Interviewer: The target is a helix-turn-helix domain-containing protein from Nostocales: MKLNSLGYSARPTLDNYSCQEIAQVLQLNFSTVTRWVKRGWLKATRRSARHYQIRRWHLKQFFENPPQSIKKRIAALDTEAINYLLGRKA

The starting nanobody is: QVQLVESGGGLVRTGGSLRLSCAASGSIFFDLFLKWYRQAPGLQREWIATIWADGDIAYASSVEGRFTGSRENEETVYLYLNNLEPEDTAVYYCEVFSYDGSETYWGQGTQVTVSS

Designer: All structures and binding effects here are computed, not measured.

Interviewer: In what direction, if any, would Phe33Ile in the binder's CDR1 move binding?

Designer: Sharply downward, by prediction. Phe33 rests against target Ile82, whereas the variant has no reliable bound arrangement. Isoleucine is also hydrophobic, so the ring's size or shape probably matters.

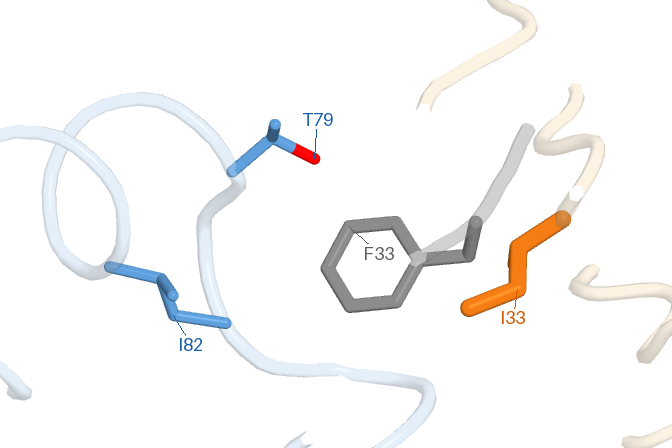
Phe33Ile near target Thr79 and Ile82, with the old side chain gray, the new one orange and target residues blue. Here and below, any dashes link polar atoms that lie close in one sampled model; the discussion ignores those that don't recur across predictions.

Interviewer: Is the Phe33Gln variant worse at binding than the reference, our best design so far?

Designer: Yes, it is predicted to be far worse. No convincing complex emerges, and a polar amide seems a poor partner for target Ile82.

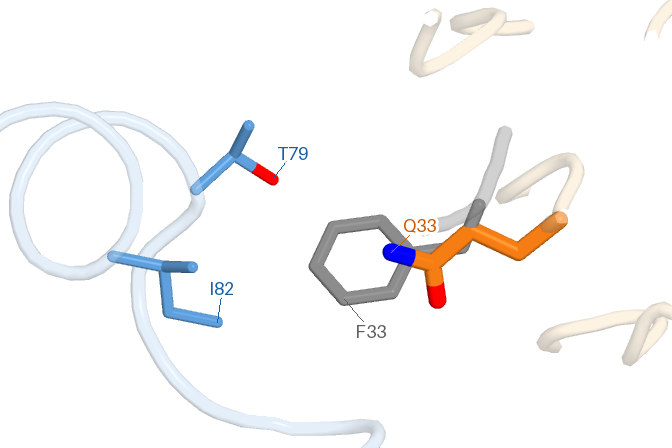
Phe33Gln near target Thr79 and Ile82.

Interviewer: With Leu32Lys in CDR1 and Thr104Asn in CDR3, what happens to binding?

Designer: Predicted binding decreases greatly. Leu32 lies against target Phe63 and Glu64, while Thr104 only grazes the target. The variant's placement is uncertain. Lysine may spoil a nonpolar contact, but either replacement could be responsible.

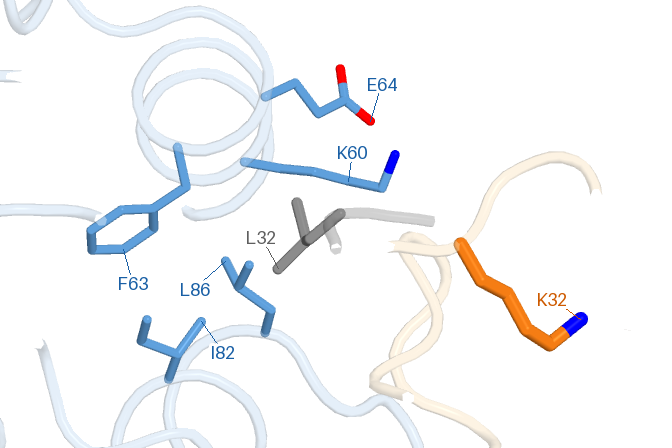
Leu32Lys, overlaid on the earlier pose, near target Lys60, Phe63 and Glu64.

Interviewer: Suppose Phe97Leu, Tyr99Trp, Glu103Arg and Thr104Val were introduced into CDR3. What would happen?

Designer: Binding is expected to improve, and this becomes the reference. Leu97 keeps phenylalanine's contacts with target Thr79 and Asn83 and adds Ile82. Trp99 reaches target Lys60, where tyrosine had no lasting partner. Val104 settles against target Thr79, Glu80 and Asn83, which threonine only brushed.

Arg103 gives up a salt bridge to target Lys89 and merely skims Asn83, and binder Ser102 also leaves Lys89. Better packing may outweigh those losses, though no single replacement can take the credit.

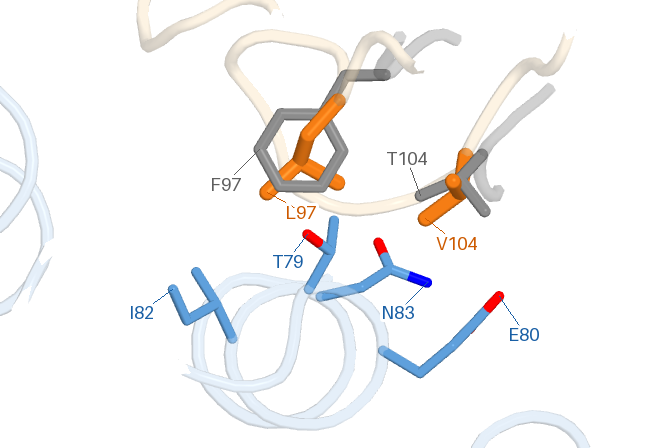
Phe97Leu and Thr104Val near target Thr79, Glu80, Ile82 and Asn83.

Interviewer: Which way, if any, would Phe30Gly in CDR1 move binding?

Designer: Upward, in the predictions, so it carries forward. Neither residue holds a target contact. Binder Leu32 loses target Phe63, and binder Glu95 approaches the like-charged target Glu80, so the contacts don't explain the gain.

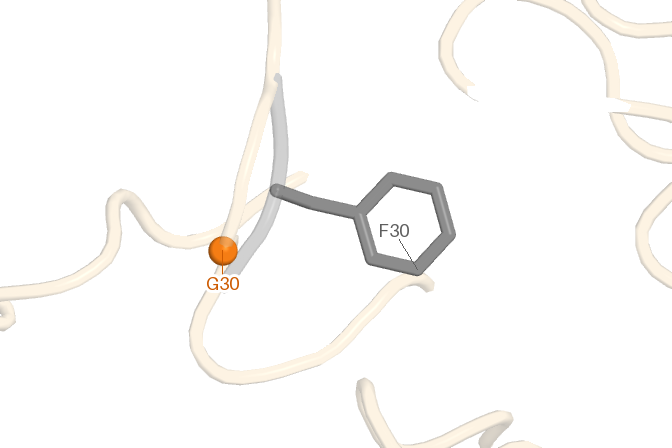
Phe30Gly, with the old binder overlaid on the new pose and no target residue close enough to draw.

Interviewer: Is a variant with Asp56Ala and Tyr59Met in CDR2, plus Leu97Tyr and Ser102Val in CDR3, worse than the reference?

Designer: Yes, far worse as modelled, with no dependable pose. Alanine cannot keep Asp56's salt bridge to target Lys71, and tyrosine may fit Leu97's site poorly. Tyr59 and Ser102 use their backbones to bond target Lys72 and Asn83, respectively, so their replacements are harder to judge.

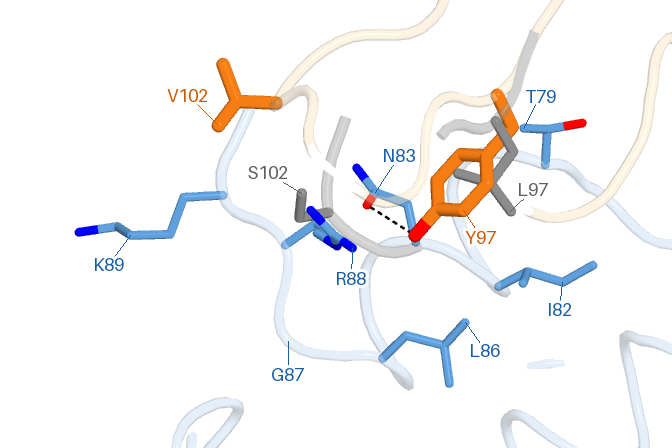
Leu97Tyr and Ser102Val near target Thr79, Ile82, Asn83 and Gly87.

Interviewer: Say I introduce Phe33Glu and Ser102Phe. What happens to binding?

Designer: Computed binding drops steeply, and the new contacts are unclear. Glutamate would put charge beside hydrophobic target Ile82, while phenylalanine might crowd Ser102's backbone bond to target Asn83.

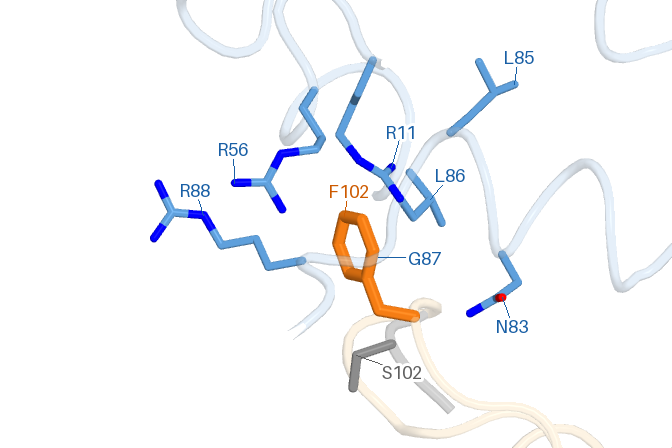
Ser102Phe, overlaid on the earlier pose, near target Asn83, Leu86 and Gly87.

Interviewer: Suppose Val104Thr restored the original residue. What would happen?

Designer: Binding is expected to weaken greatly. Valine packs against target Thr79, Glu80 and Asn83, but with threonine the binder has no clear placement. The two are similar in shape, so this position apparently prefers a methyl to a hydroxyl in the current design.

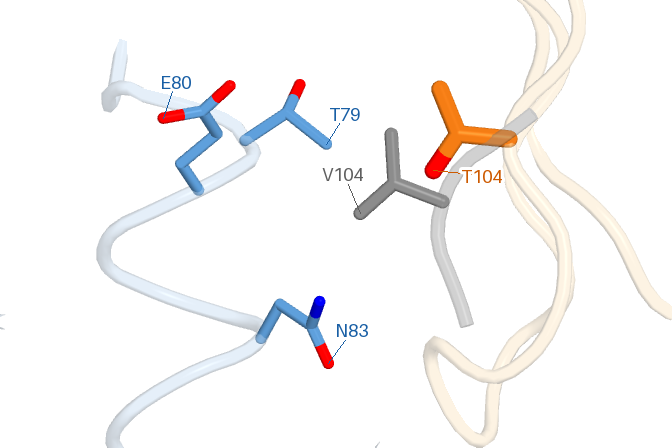
Val104Thr near target Thr79, Glu80 and Asn83.

Interviewer: In what direction would Phe33Leu with Trp52Lys move binding?

Designer: Far downward, by prediction, leaving no trustworthy pose. Trp52, in CDR2, hydrogen-bonds to the backbone of target Phe63 and lies against Glu64, Pro66, Lys71 and Ala75. Lysine lacks that broad surface, and Leu33 offers no ring to target Ile82. Either loss could matter.

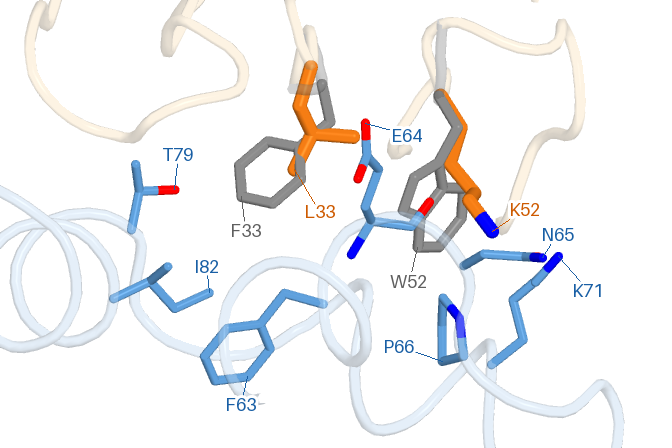
Trp52Lys and Phe33Leu, overlaid on the earlier pose, near target Phe63, Pro66, Lys71 and Ile82.

Interviewer: Is the variant with Thr50Ile in CDR2 and Val104Phe worse than the reference?

Designer: Yes, its predicted binding is much worse. Ile50 still touches target Ala75 but lacks the hydroxyl that bonded to its backbone. Phe104 keeps valine's partners. Binder Trp47 and Trp52 also lose their bonds to the target backbone. These losses plausibly outweigh gains such as a salt bridge from binder Asp54 to target Lys71.

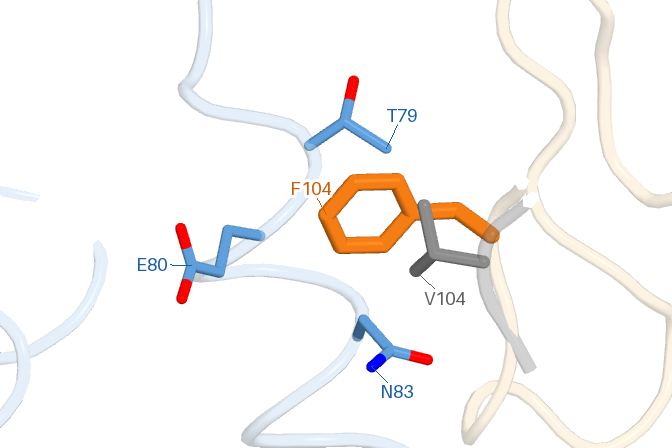
Val104Phe near target Thr79, Glu80 and Asn83.

Interviewer: If I introduce Phe33Tyr and Gly101Pro, what happens?

Designer: Modelled binding decreases sharply, and the complex is poorly defined. Tyrosine adds a hydroxyl near target Ile82. Proline restricts CDR3 where Gly101's backbone bonds to target Asn83. Either might disturb the fit.

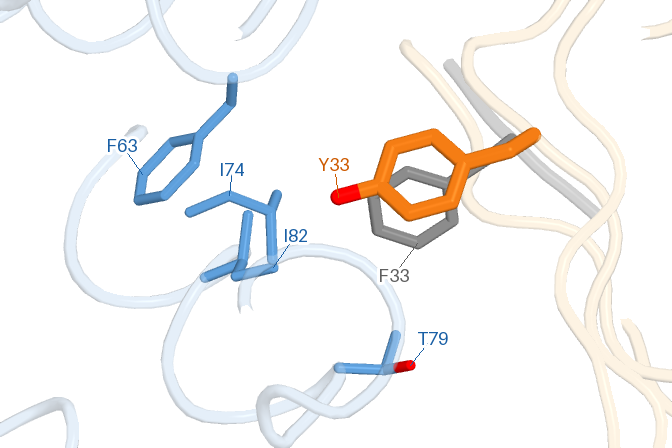
Phe33Tyr near target Phe63, Ile74, Thr79 and Ile82.

Interviewer: Suppose Asp31Ile in CDR1 and Ile57Thr in CDR2 were introduced. How would binding respond?

Designer: It is predicted to improve, and both join the reference. Position 31 has no stable contact either way, and Thr57 just brushes target Lys71, where isoleucine had no steady partner. Binder Phe33 and Trp99 gain packing on target Thr79 and Lys60, respectively, and binder Glu95 no longer sits close to target Glu80, although binder Gly101 loses its hydrogen bond. The benefit may be indirect.

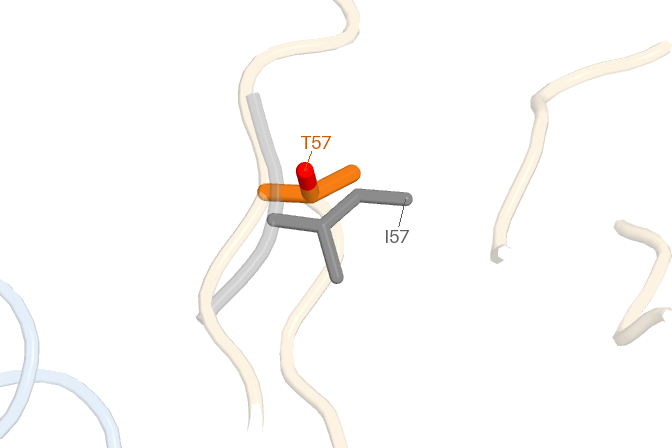
Ile57Thr, with no target residue close enough to draw.

Interviewer: Which way would Trp52Lys with Ser102Asn move binding?

Designer: Steeply downward, as computed, with no reliable pose. Ser102 bonds through its backbone to target Asn83 and touches Gly87. Losing tryptophan's extensive packing seems the likelier cause, but Trp52Lys again comes with another replacement.

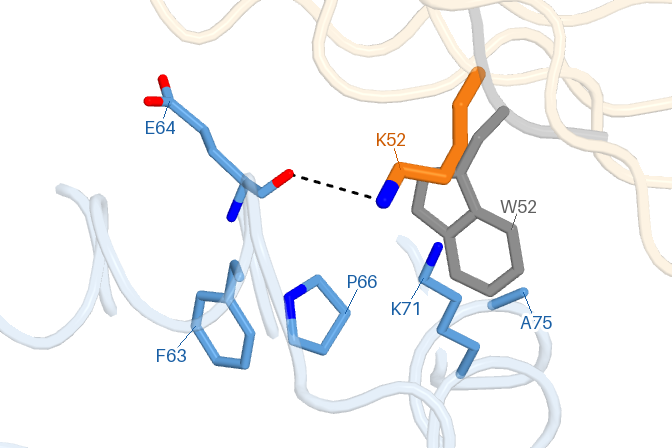
Trp52Lys near target Phe63, Glu64, Pro66, Lys71 and Ala75.

Interviewer: Is the variant with Phe29Asp in CDR1 and Asp100Leu in CDR3 worse than the reference?

Designer: No, it is predicted to be better, and both are kept. Neither position steadily contacts the target, before or after. Binder Thr57 gains a backbone hydrogen bond to target Lys71, while binder Tyr59 loses one to target Lys72. That exchange doesn't clearly explain the result.

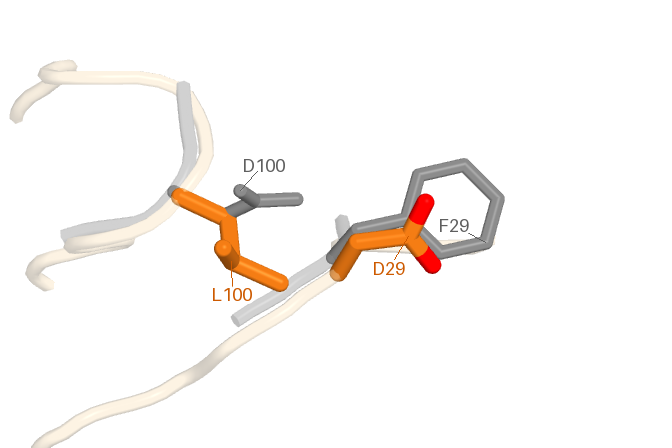
Phe29Asp and Asp100Leu, with no target residue close enough to draw.

Interviewer: Say I introduce Leu32Trp. What happens to binding?

Designer: Predicted binding falls a long way. Leucine lies against target Lys60 and Glu64. Tryptophan keeps Lys60, reaches Leu86 and hydrogen-bonds to Glu64. However, binder Trp52, Thr57 and Trp99 each lose a contact, which suggests that the larger ring unsettles the surrounding fit.

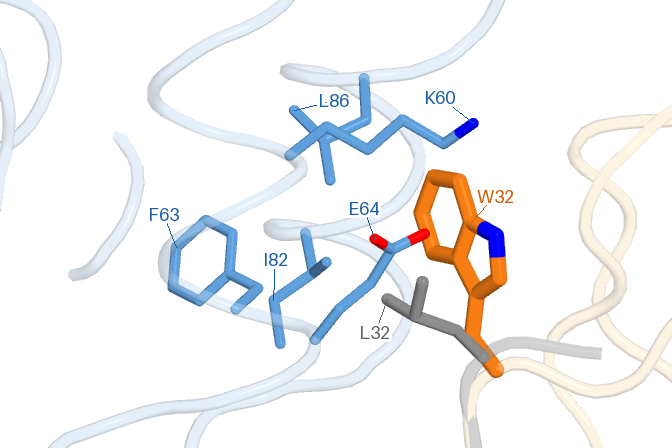
Leu32Trp near target Lys60, Glu64 and Leu86.

Interviewer: Suppose Trp99Arg were introduced. What would happen?

Designer: Binding is expected to weaken. Arginine still packs against target Lys60 and adds a salt bridge to target Glu64, but its positive charge sits beside that lysine. Repulsion, or losing the flat ring, may outweigh the bridge.

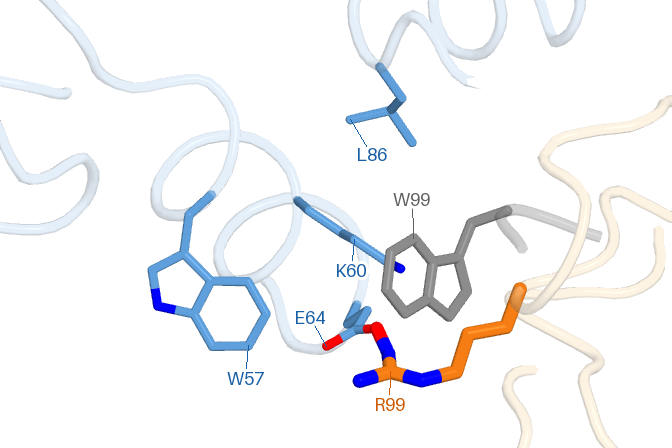
Trp99Arg near target Trp57, Lys60 and Glu64.

Interviewer: Which design is best overall?

Designer: The one carrying Phe29Asp, Phe30Gly, Asp31Ile, Ile57Thr, Phe97Leu, Tyr99Trp, Asp100Leu, Glu103Arg and Thr104Val. It is predicted to bind far better than the start, with a confidently modelled interface.

Its sequence is: QVQLVESGGGLVRTGGSLRLSCAASGSIDGILFLKWYRQAPGLQREWIATIWADGDTAYASSVEGRFTGSRENEETVYLYLNNLEPEDTAVYYCEVLSWLGSRVYWGQGTQVTVSS

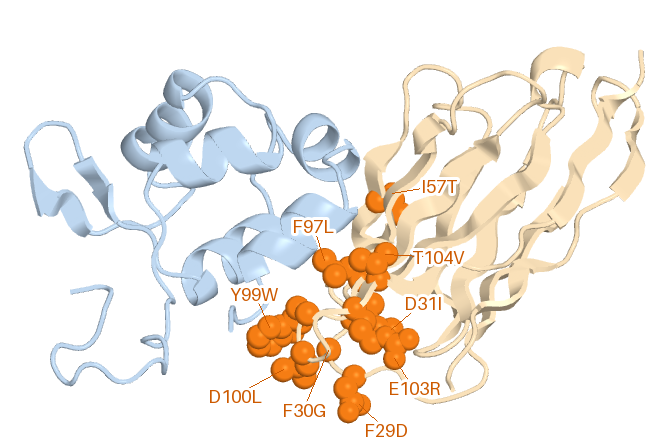
The final complex, with the target pale blue, the binder pale orange and side chains that differ from the start as orange spheres.

Interviewer: What does this target want from a binder?

Designer: The predictions favor nonpolar side chains along the target helix bearing Thr79, Ile82 and Asn83. Binder Phe33 and Val104 have the clearest support, with Leu97 alongside. Near target Lys60, they favor a moderately sized Leu32 and an aromatic Trp99.

They also favor keeping binder Trp52 against target Pro66, the hydrogen bonds from binder Lys35, Trp47 and Thr50 to the backbone of target Ala75, and acidic binder Asp56 and Glu64 opposite target Lys71 and Lys72, though no variant isolates these.

The predictions argue against replacing Phe33, adding bulk at binder position 32, or putting positive charge at 99 or a hydroxyl at 104. Loop positions with little direct contact appear to leave the most room for change.